# Nanobody variants against a DUF2914 domain-containing protein from Reinekea

Target sequence: MKKSLAVLALALTSAFVMAEPEVSRHQFTSAVIDREPVDALTDAMNVNPIFYFTDLRGYEGTTVTHRWLFNGDAMAEVMFNVAGPRWRVYSTKRFQPEWDGEWVVEVVDEAGQVVSSDAILIQID

Starting nanobody, numbered sequentially like the target: EVQLVESGGGLVQAGESLRLSCAASGSVSSISLYGWYRQPPGKQREGVAAISRRGLTIYAESVKGRFAISKANAKNTVYLQMNSLRPEDTAVYYCKVNRKFTAYWGQGTQVTVSS

Structure prediction before any mutation:
């Protein structure tokens, strides 16, 4: 019967592969303007506040967290509900002079896996 | 408690070099950042250079390419190599370290660059 082959063919045409989730851009920046980072920082002298920007692809319907770490300790977590197939989010932190040093932001998916991270060396007068 | 002792300052001619040292003692195992600051005559103190525990560095724009920060972990000592010195580099230079959420400062060493 041709119906069995047609059902199989439809099942094969429904093999739309969901794109693998990706943090397509991830960076520290001195500002976010019109939902875009203005620069990409790996260090900052007397820049305050500092923003962390991510462009999330394939995370729709999940939560994603920016976890800010200082000396390995989580100092802040900012959670985002991802409501689209491409979702730009940022978090920010204002630094005290005693917080100079190396900071890390981890991008954590809903399963608790670190899917991206970046480090910045910060010096505040 | 951390104690810092700067050395290596002095009077030099423009274009010459100096090397500053900052020896840290006390509770030095958790220092996360070594930094150099300077206070020019009649001006506010400003950052010059810093080096992280992992060896990442940052420099003020005015000193990039001329100054180099380094550290000797075995001696708990940070250095500032200052090349091609200019009169505007004249300042008291301070060492600063961050340990956890506390900053410790040295007493400062004078650098004077004559033209």
């Amino acid at each position: 019967m041709k119906k069995s082959l047609a059902v199989l063919a439809l099942a094969l045409t429904s093999a739309f592969v969901m794109a693998e989730p990706e943090v397509s851009r991830h960076q520290f920046t001195s500002a976010v303007i019109d939902r875009e980072p203005v620069d990409a920082l790996t260090d900052a002298m007397n820049v305050n506040p500092i923003f962390y920007f991510t462009d999330l692809r394939g995370y729709e319907g999940t939560t994603v967290t920016h976890r800010w770490l200082f000396n390995g300790d989580a100092m802040a977590e900012v959670m985002f509900n991802v409501a689209g197939p491409r979702w730009r989010v940022y978090s920010t932190k204002r630094f005290q002079p005693e917080w100079d040093g190396e900071w890390v932001v981890e991008v954590v998916d809903e399963a608790g896996q670190v899917v991206s991270s970046d480090a910045i060396l910060i010096q505040i007068d | 408690e951390v104690q810092l002792v700067e050395s290596g300052g002095g009077l030099v001619q423009a274009g010459e070099s100096l090397r500053l040292s900052c020896a840290a003692s006390g509770s030095v195992s958790s220092i996360s950042l070594y930094g150099w600051y300077r206070q020019p005559p009649g001006k506010q103190r400003e950052g010059v250079a810093a080096i992280s525990r992992r060896g990442l560095t940052i420099y003020a724009e005015s000193v990039k390419g001329r100054f180099a920060i380094s550290k000797a972990n075995a001696k708990n000592t940070v250095y500032l190599q200052m090349n091609s010195l200019r009169p505007e580099d004249t300042a008291v230079y301070y060492c600063k370290v961050n340990r956890k959420f506390t900053a410790y400062w040295g007493q400062g060493t004078q650098v004077t660059v004559s033209s």

All structures and binding effects described here are computed, and none is measured.

## 1. Positions 56 and 98

The nanobody receives threonine in place of Leu56 and glutamine in place of Asn98. Leu56, in CDR2, rests against target Glu102, and Asn98, in CDR3, hydrogen-bonds to the backbone of target Asp100. Predicted binding is weaker than for the starting design, which remains the current lead. No reliable pose emerges. The longer amide may miss the backbone, but either substitution could be responsible.

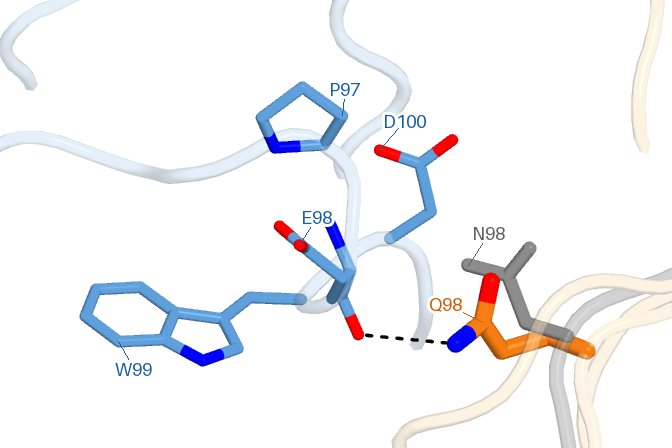
Glutamine in place of Asn98 near target Pro97 to Asp100, with the old side chain gray, the new one orange and target residues blue. Here and below, any dashes link polar atoms that lie close in one sampled model; the description keeps to bonds found in a majority of the models.

## 2. Positions 32 and 52

This variant has alanine in place of Ser32 and asparagine in place of Ser52. In CDR1, Ser32 grazes target Phe70, Asn71 and Asp100; in CDR2, Ser52 hydrogen-bonds to target Glu102. The variant is less likely to bind, by the model, and is dropped. Its placement is uncertain, though losing either small hydroxyl could matter.

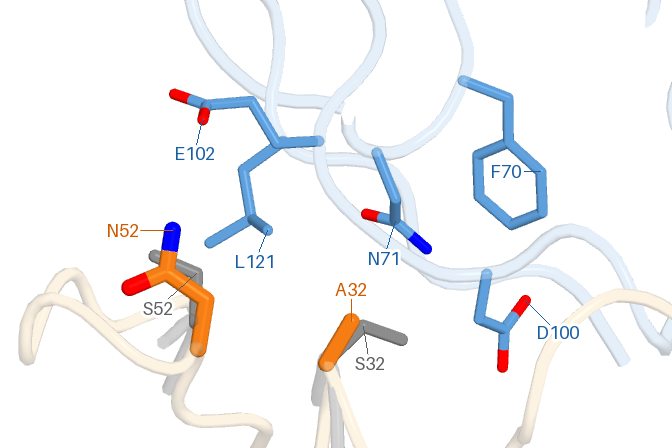
Alanine 32 and asparagine 52 with target Phe70, Asn71, Asp100, Glu102 and Leu121.

## 3. Positions 56 and 101

Glutamate in place of Leu56, beside target Glu102, accompanies isoleucine in place of Phe101, a CDR3 residue lying against target Phe70, Met75 and Trp99. Predicted affinity falls, and neither is kept. Without a dependable pose, repulsion between the glutamates and loss of aromatic packing are both plausible causes.

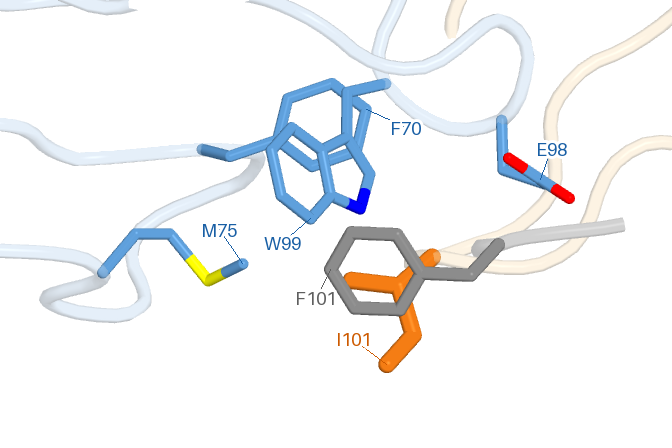
Isoleucine in place of Phe101 with target Phe70, Met75, Glu98 and Trp99.

## 4. Position 52

The sole substitution is glutamate in place of Ser52, a hydrogen-bond partner of target Glu102. The modelled interaction gets weaker, so serine stays. The complex is not confidently placed, but a longer, acidic side chain probably sits badly beside the target's carboxylate.

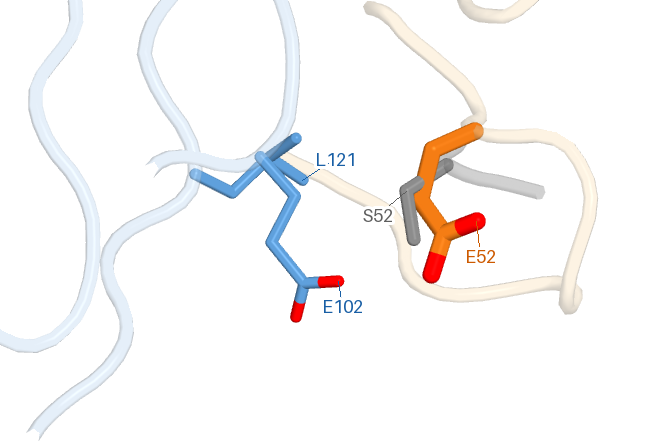
Glutamate in place of Ser52 near target Glu102 and Leu121.

## 5. Position 58

Here the nanobody carries proline in place of Ile58, a CDR2 residue that covers target strand residues Asp43, Ala44, Met45 and Leu121. This is expected to reduce affinity sharply and is discarded. No trustworthy pose results. Proline has less reach and no backbone NH, so it may both uncover the patch and distort the nanobody's backbone.

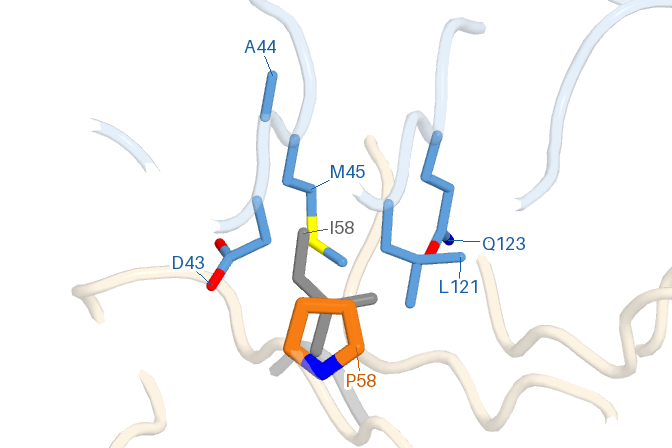
Proline in place of Ile58 with target Asp43, Ala44, Met45, Leu121 and Gln123.

## 6. Positions 52 and 98

Tyrosine in place of Ser52 is paired with serine in place of Asn98. The original residues hydrogen-bond to target Glu102 and the target Asp100 backbone, respectively. Predicted binding is much weaker, and the current lead stands. The pose is unresolved; the ring may be too bulky, the serine too short, or both.

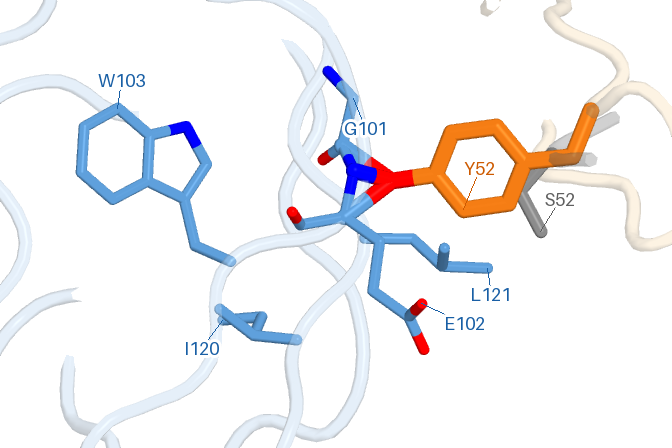
Tyrosine in place of Ser52 with target Gly101, Glu102, Trp103, Ile120 and Leu121.

## 7. Positions 57 and 101

The substitutions are valine in place of Thr57, which brushes target Asp43 and Leu121 from CDR2, and tyrosine in place of Phe101, which contacts target Phe70, Met75 and Trp99. Predicted affinity is essentially unchanged, and neither is adopted.

Val57 only skims target Leu121. Tyr101 keeps target Phe70 and Met75 and hydrogen-bonds to target Asp73, but no longer packs against Trp99. Nanobody Leu33 and Arg54 also lose packing, so gains and losses may cancel.

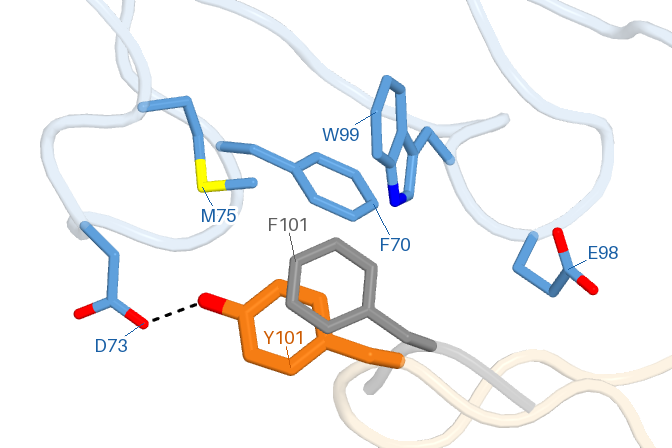
Tyrosine in place of Phe101 with target Phe70, Asp73, Met75, Glu98 and Trp99.

## 8. Positions 33 and 98

This variant introduces tryptophan in place of Leu33 and phenylalanine in place of Asn98. Leu33, in CDR1, lies against target Asp100, Gly101 and Leu121, while Asn98 bonds to the target Asp100 backbone. The modelled interaction gets far weaker, and both are set aside. No clear pose is found. The rings may crowd the same target loop, and phenylalanine cannot replace the amide's hydrogen bond.

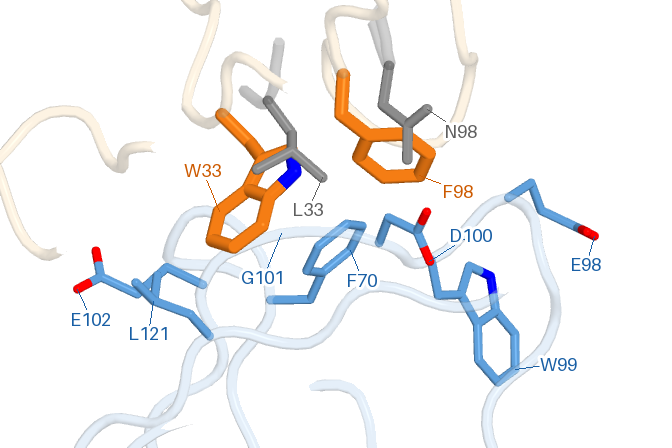
Tryptophan 33 and phenylalanine 98 with target Phe70, Glu98 to Glu102 and Leu121.

## 9. Position 58

With arginine in place of Ile58, a charged residue takes over the site facing target Asp43, Ala44, Met45 and Leu121. Predicted affinity falls, and isoleucine is retained. The binding geometry is uncertain, but this largely nonpolar patch probably accommodates a charge poorly, despite the nearby aspartate.

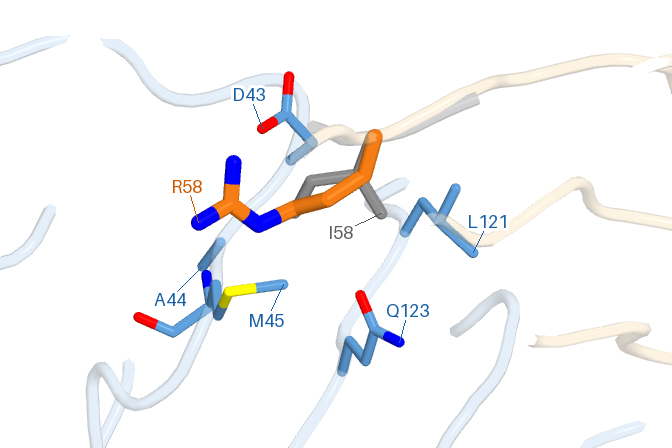
Arginine in place of Ile58 with target Asp43, Ala44, Met45, Leu121 and Gln123.

## 10. Positions 56 and 57

CDR2 takes phenylalanine in place of Leu56, which leans on target Glu102, and valine in place of Thr57, which lightly touches target Asp43 and Leu121. By the model, this variant is less likely to bind, and it goes no further. There is no firm pose to inspect. Since Val57 appears tolerated in variant 7, suspicion falls on the rigid, nonpolar ring beside the target's carboxylate.

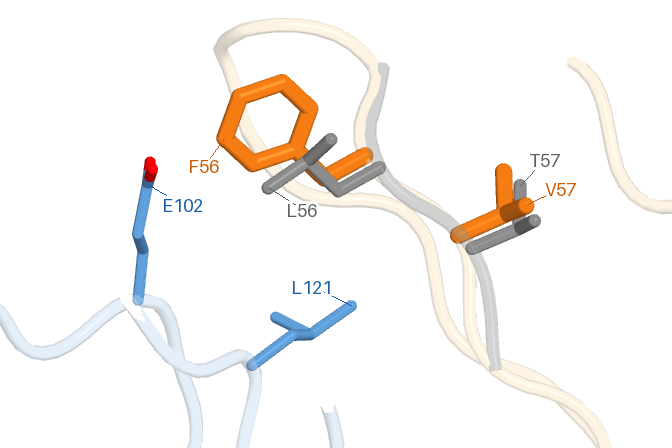
Phenylalanine 56 and valine 57 near target Glu102 and Leu121.

## 11. Positions 56 and 103

Arginine in place of Leu56 is combined with isoleucine in place of Ala103. Leu56 contacts target Glu102, whereas Ala103, in CDR3, has no persistent partner. Predicted binding is stronger, and this variant becomes the current lead.

Arg56 forms a salt bridge with target Glu102 and a hydrogen bond to the target Thr42 backbone. Ile103 reaches target loop residues Pro97 and Glu98, and nanobody Asn98 gains a bond to the Pro97 backbone. Charge pairing and added packing, whose shares cannot be separated, apparently outweigh contacts lost by nanobody Leu33, Tyr37 and Arg54.

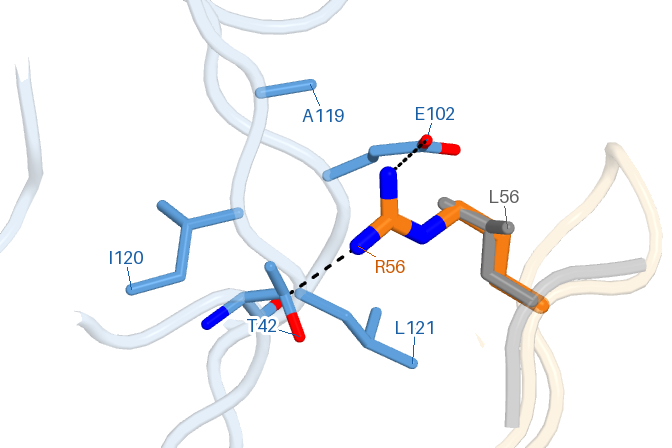
Arginine in place of Leu56 with target Thr42, Glu102, Ala119, Ile120 and Leu121.

## 12. Positions 32 and 103

This variant carries lysine in place of Ser32, at the edge of target Phe70, Asn71 and Asp100, and glycine in place of Ile103, which rests on target Pro97 and Glu98. Predicted affinity falls steeply, leaving variant 11 as the current lead. The pose is indeterminate. Glycine gives up the side-chain packing, and lysine may be too long for its site.

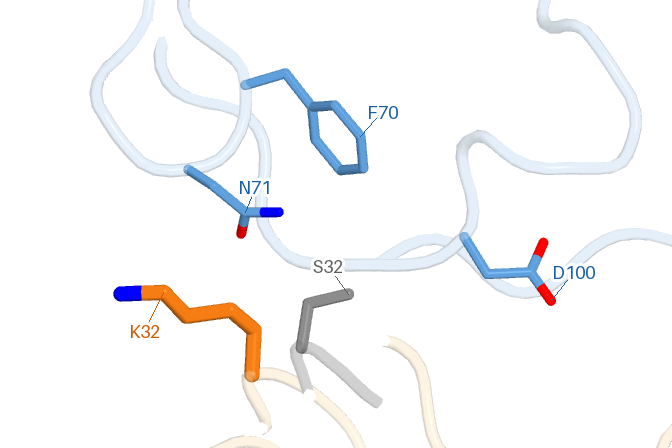
Lysine in place of Ser32 with target Phe70, Asn71 and Asp100.

## 13. Positions 33 and 58

The nanobody has asparagine in place of Leu33, now touching target Asp100 and Gly101, and methionine in place of Ile58, over target Asp43, Ala44, Met45 and Leu121. The pair is expected to enhance affinity and joins Arg56 and Ile103 in the current lead.

Asn33 preserves the packing and adds a hydrogen bond to target Gln123. Met58 keeps isoleucine's contacts and extends to target Ile122 and Gln123, probably because it is longer and more flexible. Nanobody Ser32 gains a bond to the target Asp100 backbone, while framework Tyr37 trades its bond to target Gln123 for bonds to Asp100 and the Ile124 backbone. Either substitution could drive the gain.

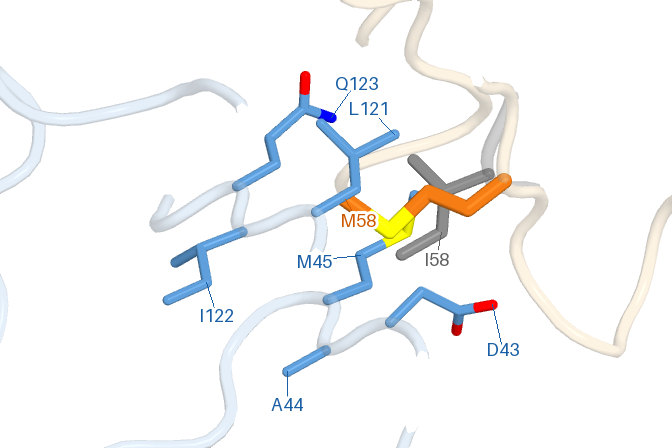
Methionine in place of Ile58 with target Asp43 to Met45 and Leu121 to Gln123.

## 14. Position 54

Leucine in place of Arg54 changes a CDR2 residue that by now only grazes target Glu102. The modelled interaction holds steady, and arginine stays. Leucine makes similarly slight contact, and nanobody Arg56 loses its packing against target Thr42. Position 54 seems peripheral, perhaps because Arg56 already pairs with the glutamate.

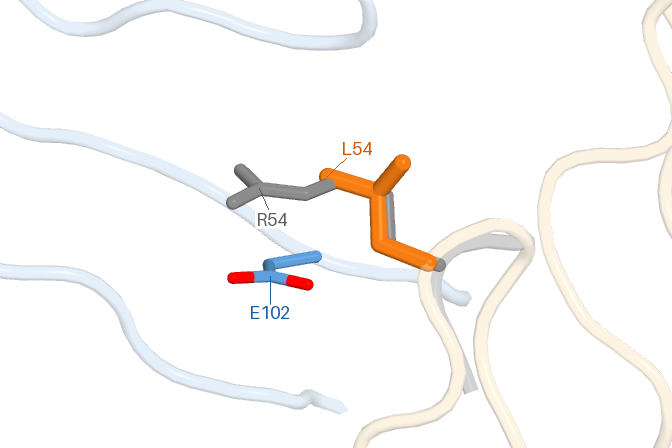
Leucine in place of Arg54 near target Glu102.

## 15. Positions 54 and 58

Asparagine in place of Arg54, marginally touching target Glu102, comes with glutamine in place of Met58, which spans target Asp43 to Met45 and Leu121 to Gln123. Predicted binding is far weaker, so variant 13 remains the current lead.

Asn54 stays peripheral. Gln58 hydrogen-bonds to the backbones of target Ala44 and Leu121 but loses Ile122 and Gln123, while nanobody Ser32 and Asn33 lose hydrogen bonds. Given the tolerance at position 54, glutamine is the likelier cause: its polar bonds seem a poor exchange for methionine's packing.

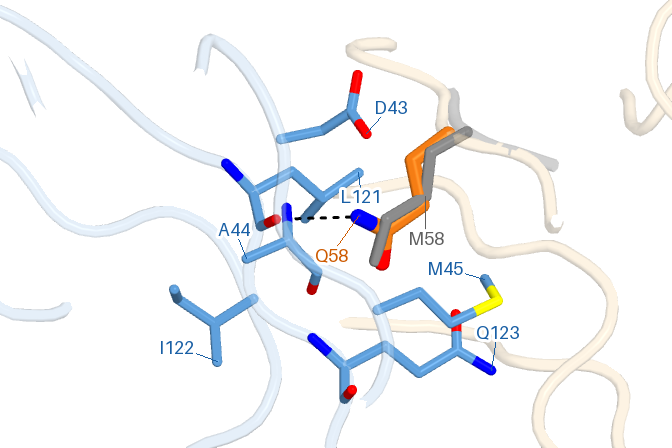
Glutamine in place of Met58 with target Asp43 to Met45 and Leu121 to Gln123.

## 16. Positions 52 and 103

The variant places phenylalanine at two sites: in place of Ser52, now in light contact with target Glu102 and Leu121, and in place of Ile103, against target Pro97 and Glu98. It is much less likely to bind, by the model, and is not kept.

Phe52 meets target Gly101 and Leu121, and Phe103 retains isoleucine's partners. The nanobody framework gains contacts, including a salt bridge from Arg45 to target Asp125, but Ser32 and Asn33 lose some of theirs. Bulk at position 52 may tilt CDR1 away, although Phe103 could contribute.

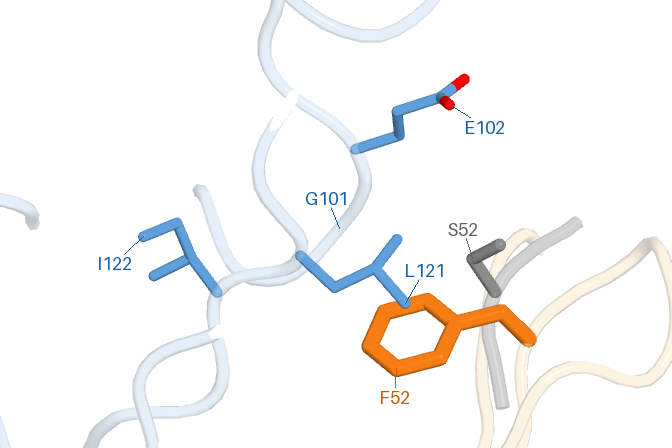
Phenylalanine in place of Ser52 with target Gly101, Glu102, Leu121 and Ile122.

## 17. Position 102

CDR3 receives lysine in place of Thr102, which has no lasting contact with the target. Predicted affinity rises, making this variant the current lead. Lys102 only brushes target Glu98, and nanobody Arg56 loses its packing against target Thr42. These contacts do not explain the gain, though longer-range attraction to the acidic target loop might.

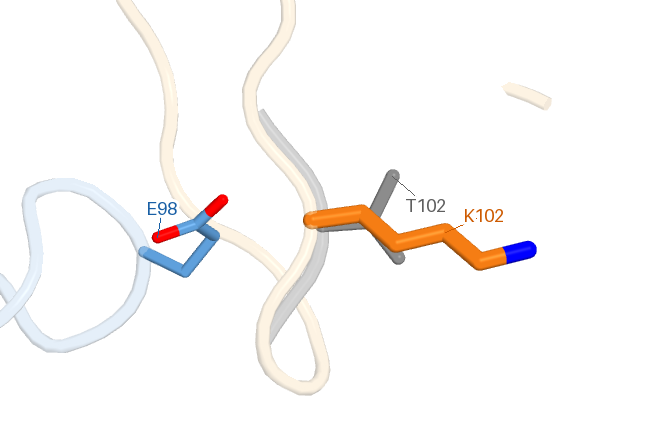
Lysine in place of Thr102 near target Glu98.

## Final design

Variant 17 is the best overall, carrying Asn33, Arg56, Met58, Lys102 and Ile103. Its interface is confidently modelled, and its predicted binding is far stronger than that of the starting nanobody.

Final sequence: EVQLVESGGGLVQAGESLRLSCAASGSVSSISNYGWYRQPPGKQREGVAAISRRGRTMYAESVKGRFAISKANAKNTVYLQMNSLRPEDTAVYYCKVNRKFKIYWGQGTQVTVSS

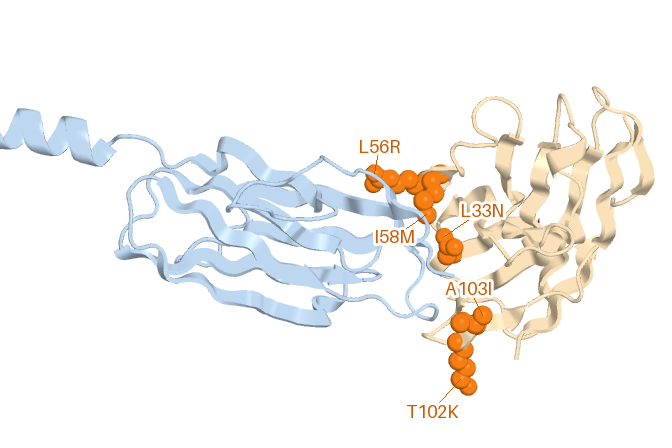
The final complex, with the target pale blue, the nanobody pale orange and side chains that differ from the start as orange spheres.

## What the target wants

Over the target strands at Asp43 to Met45 and Leu121 to Gln123, the predictions favor a long, flexible, nonpolar residue at nanobody position 58. Beside target Glu102, they favor arginine at 56 and a small serine at 52. Nanobody Asn33 supplies a hydrogen bond to target Gln123, and framework Tyr37 bonds to the target Ile124 backbone.

The acidic target loop from Pro97 to Asp100 appears to suit hydrogen-bond donors and positive charge, provided by nanobody Ser32, Lys96, Asn98 and Lys102, along with packing from Ile103. An aromatic ring at nanobody position 101 covers target Phe70 and Met75. Nanobody positions 54 and 57 look more permissive.

The predictions disfavor proline, arginine and probably glutamine at nanobody position 58, and acidic or bulky residues at 52. Replacing Ser32 or Asn98, or putting tryptophan at 33, glutamate or phenylalanine at 56 or glycine at 103, also looks unfavorable, although that evidence comes only from paired substitutions.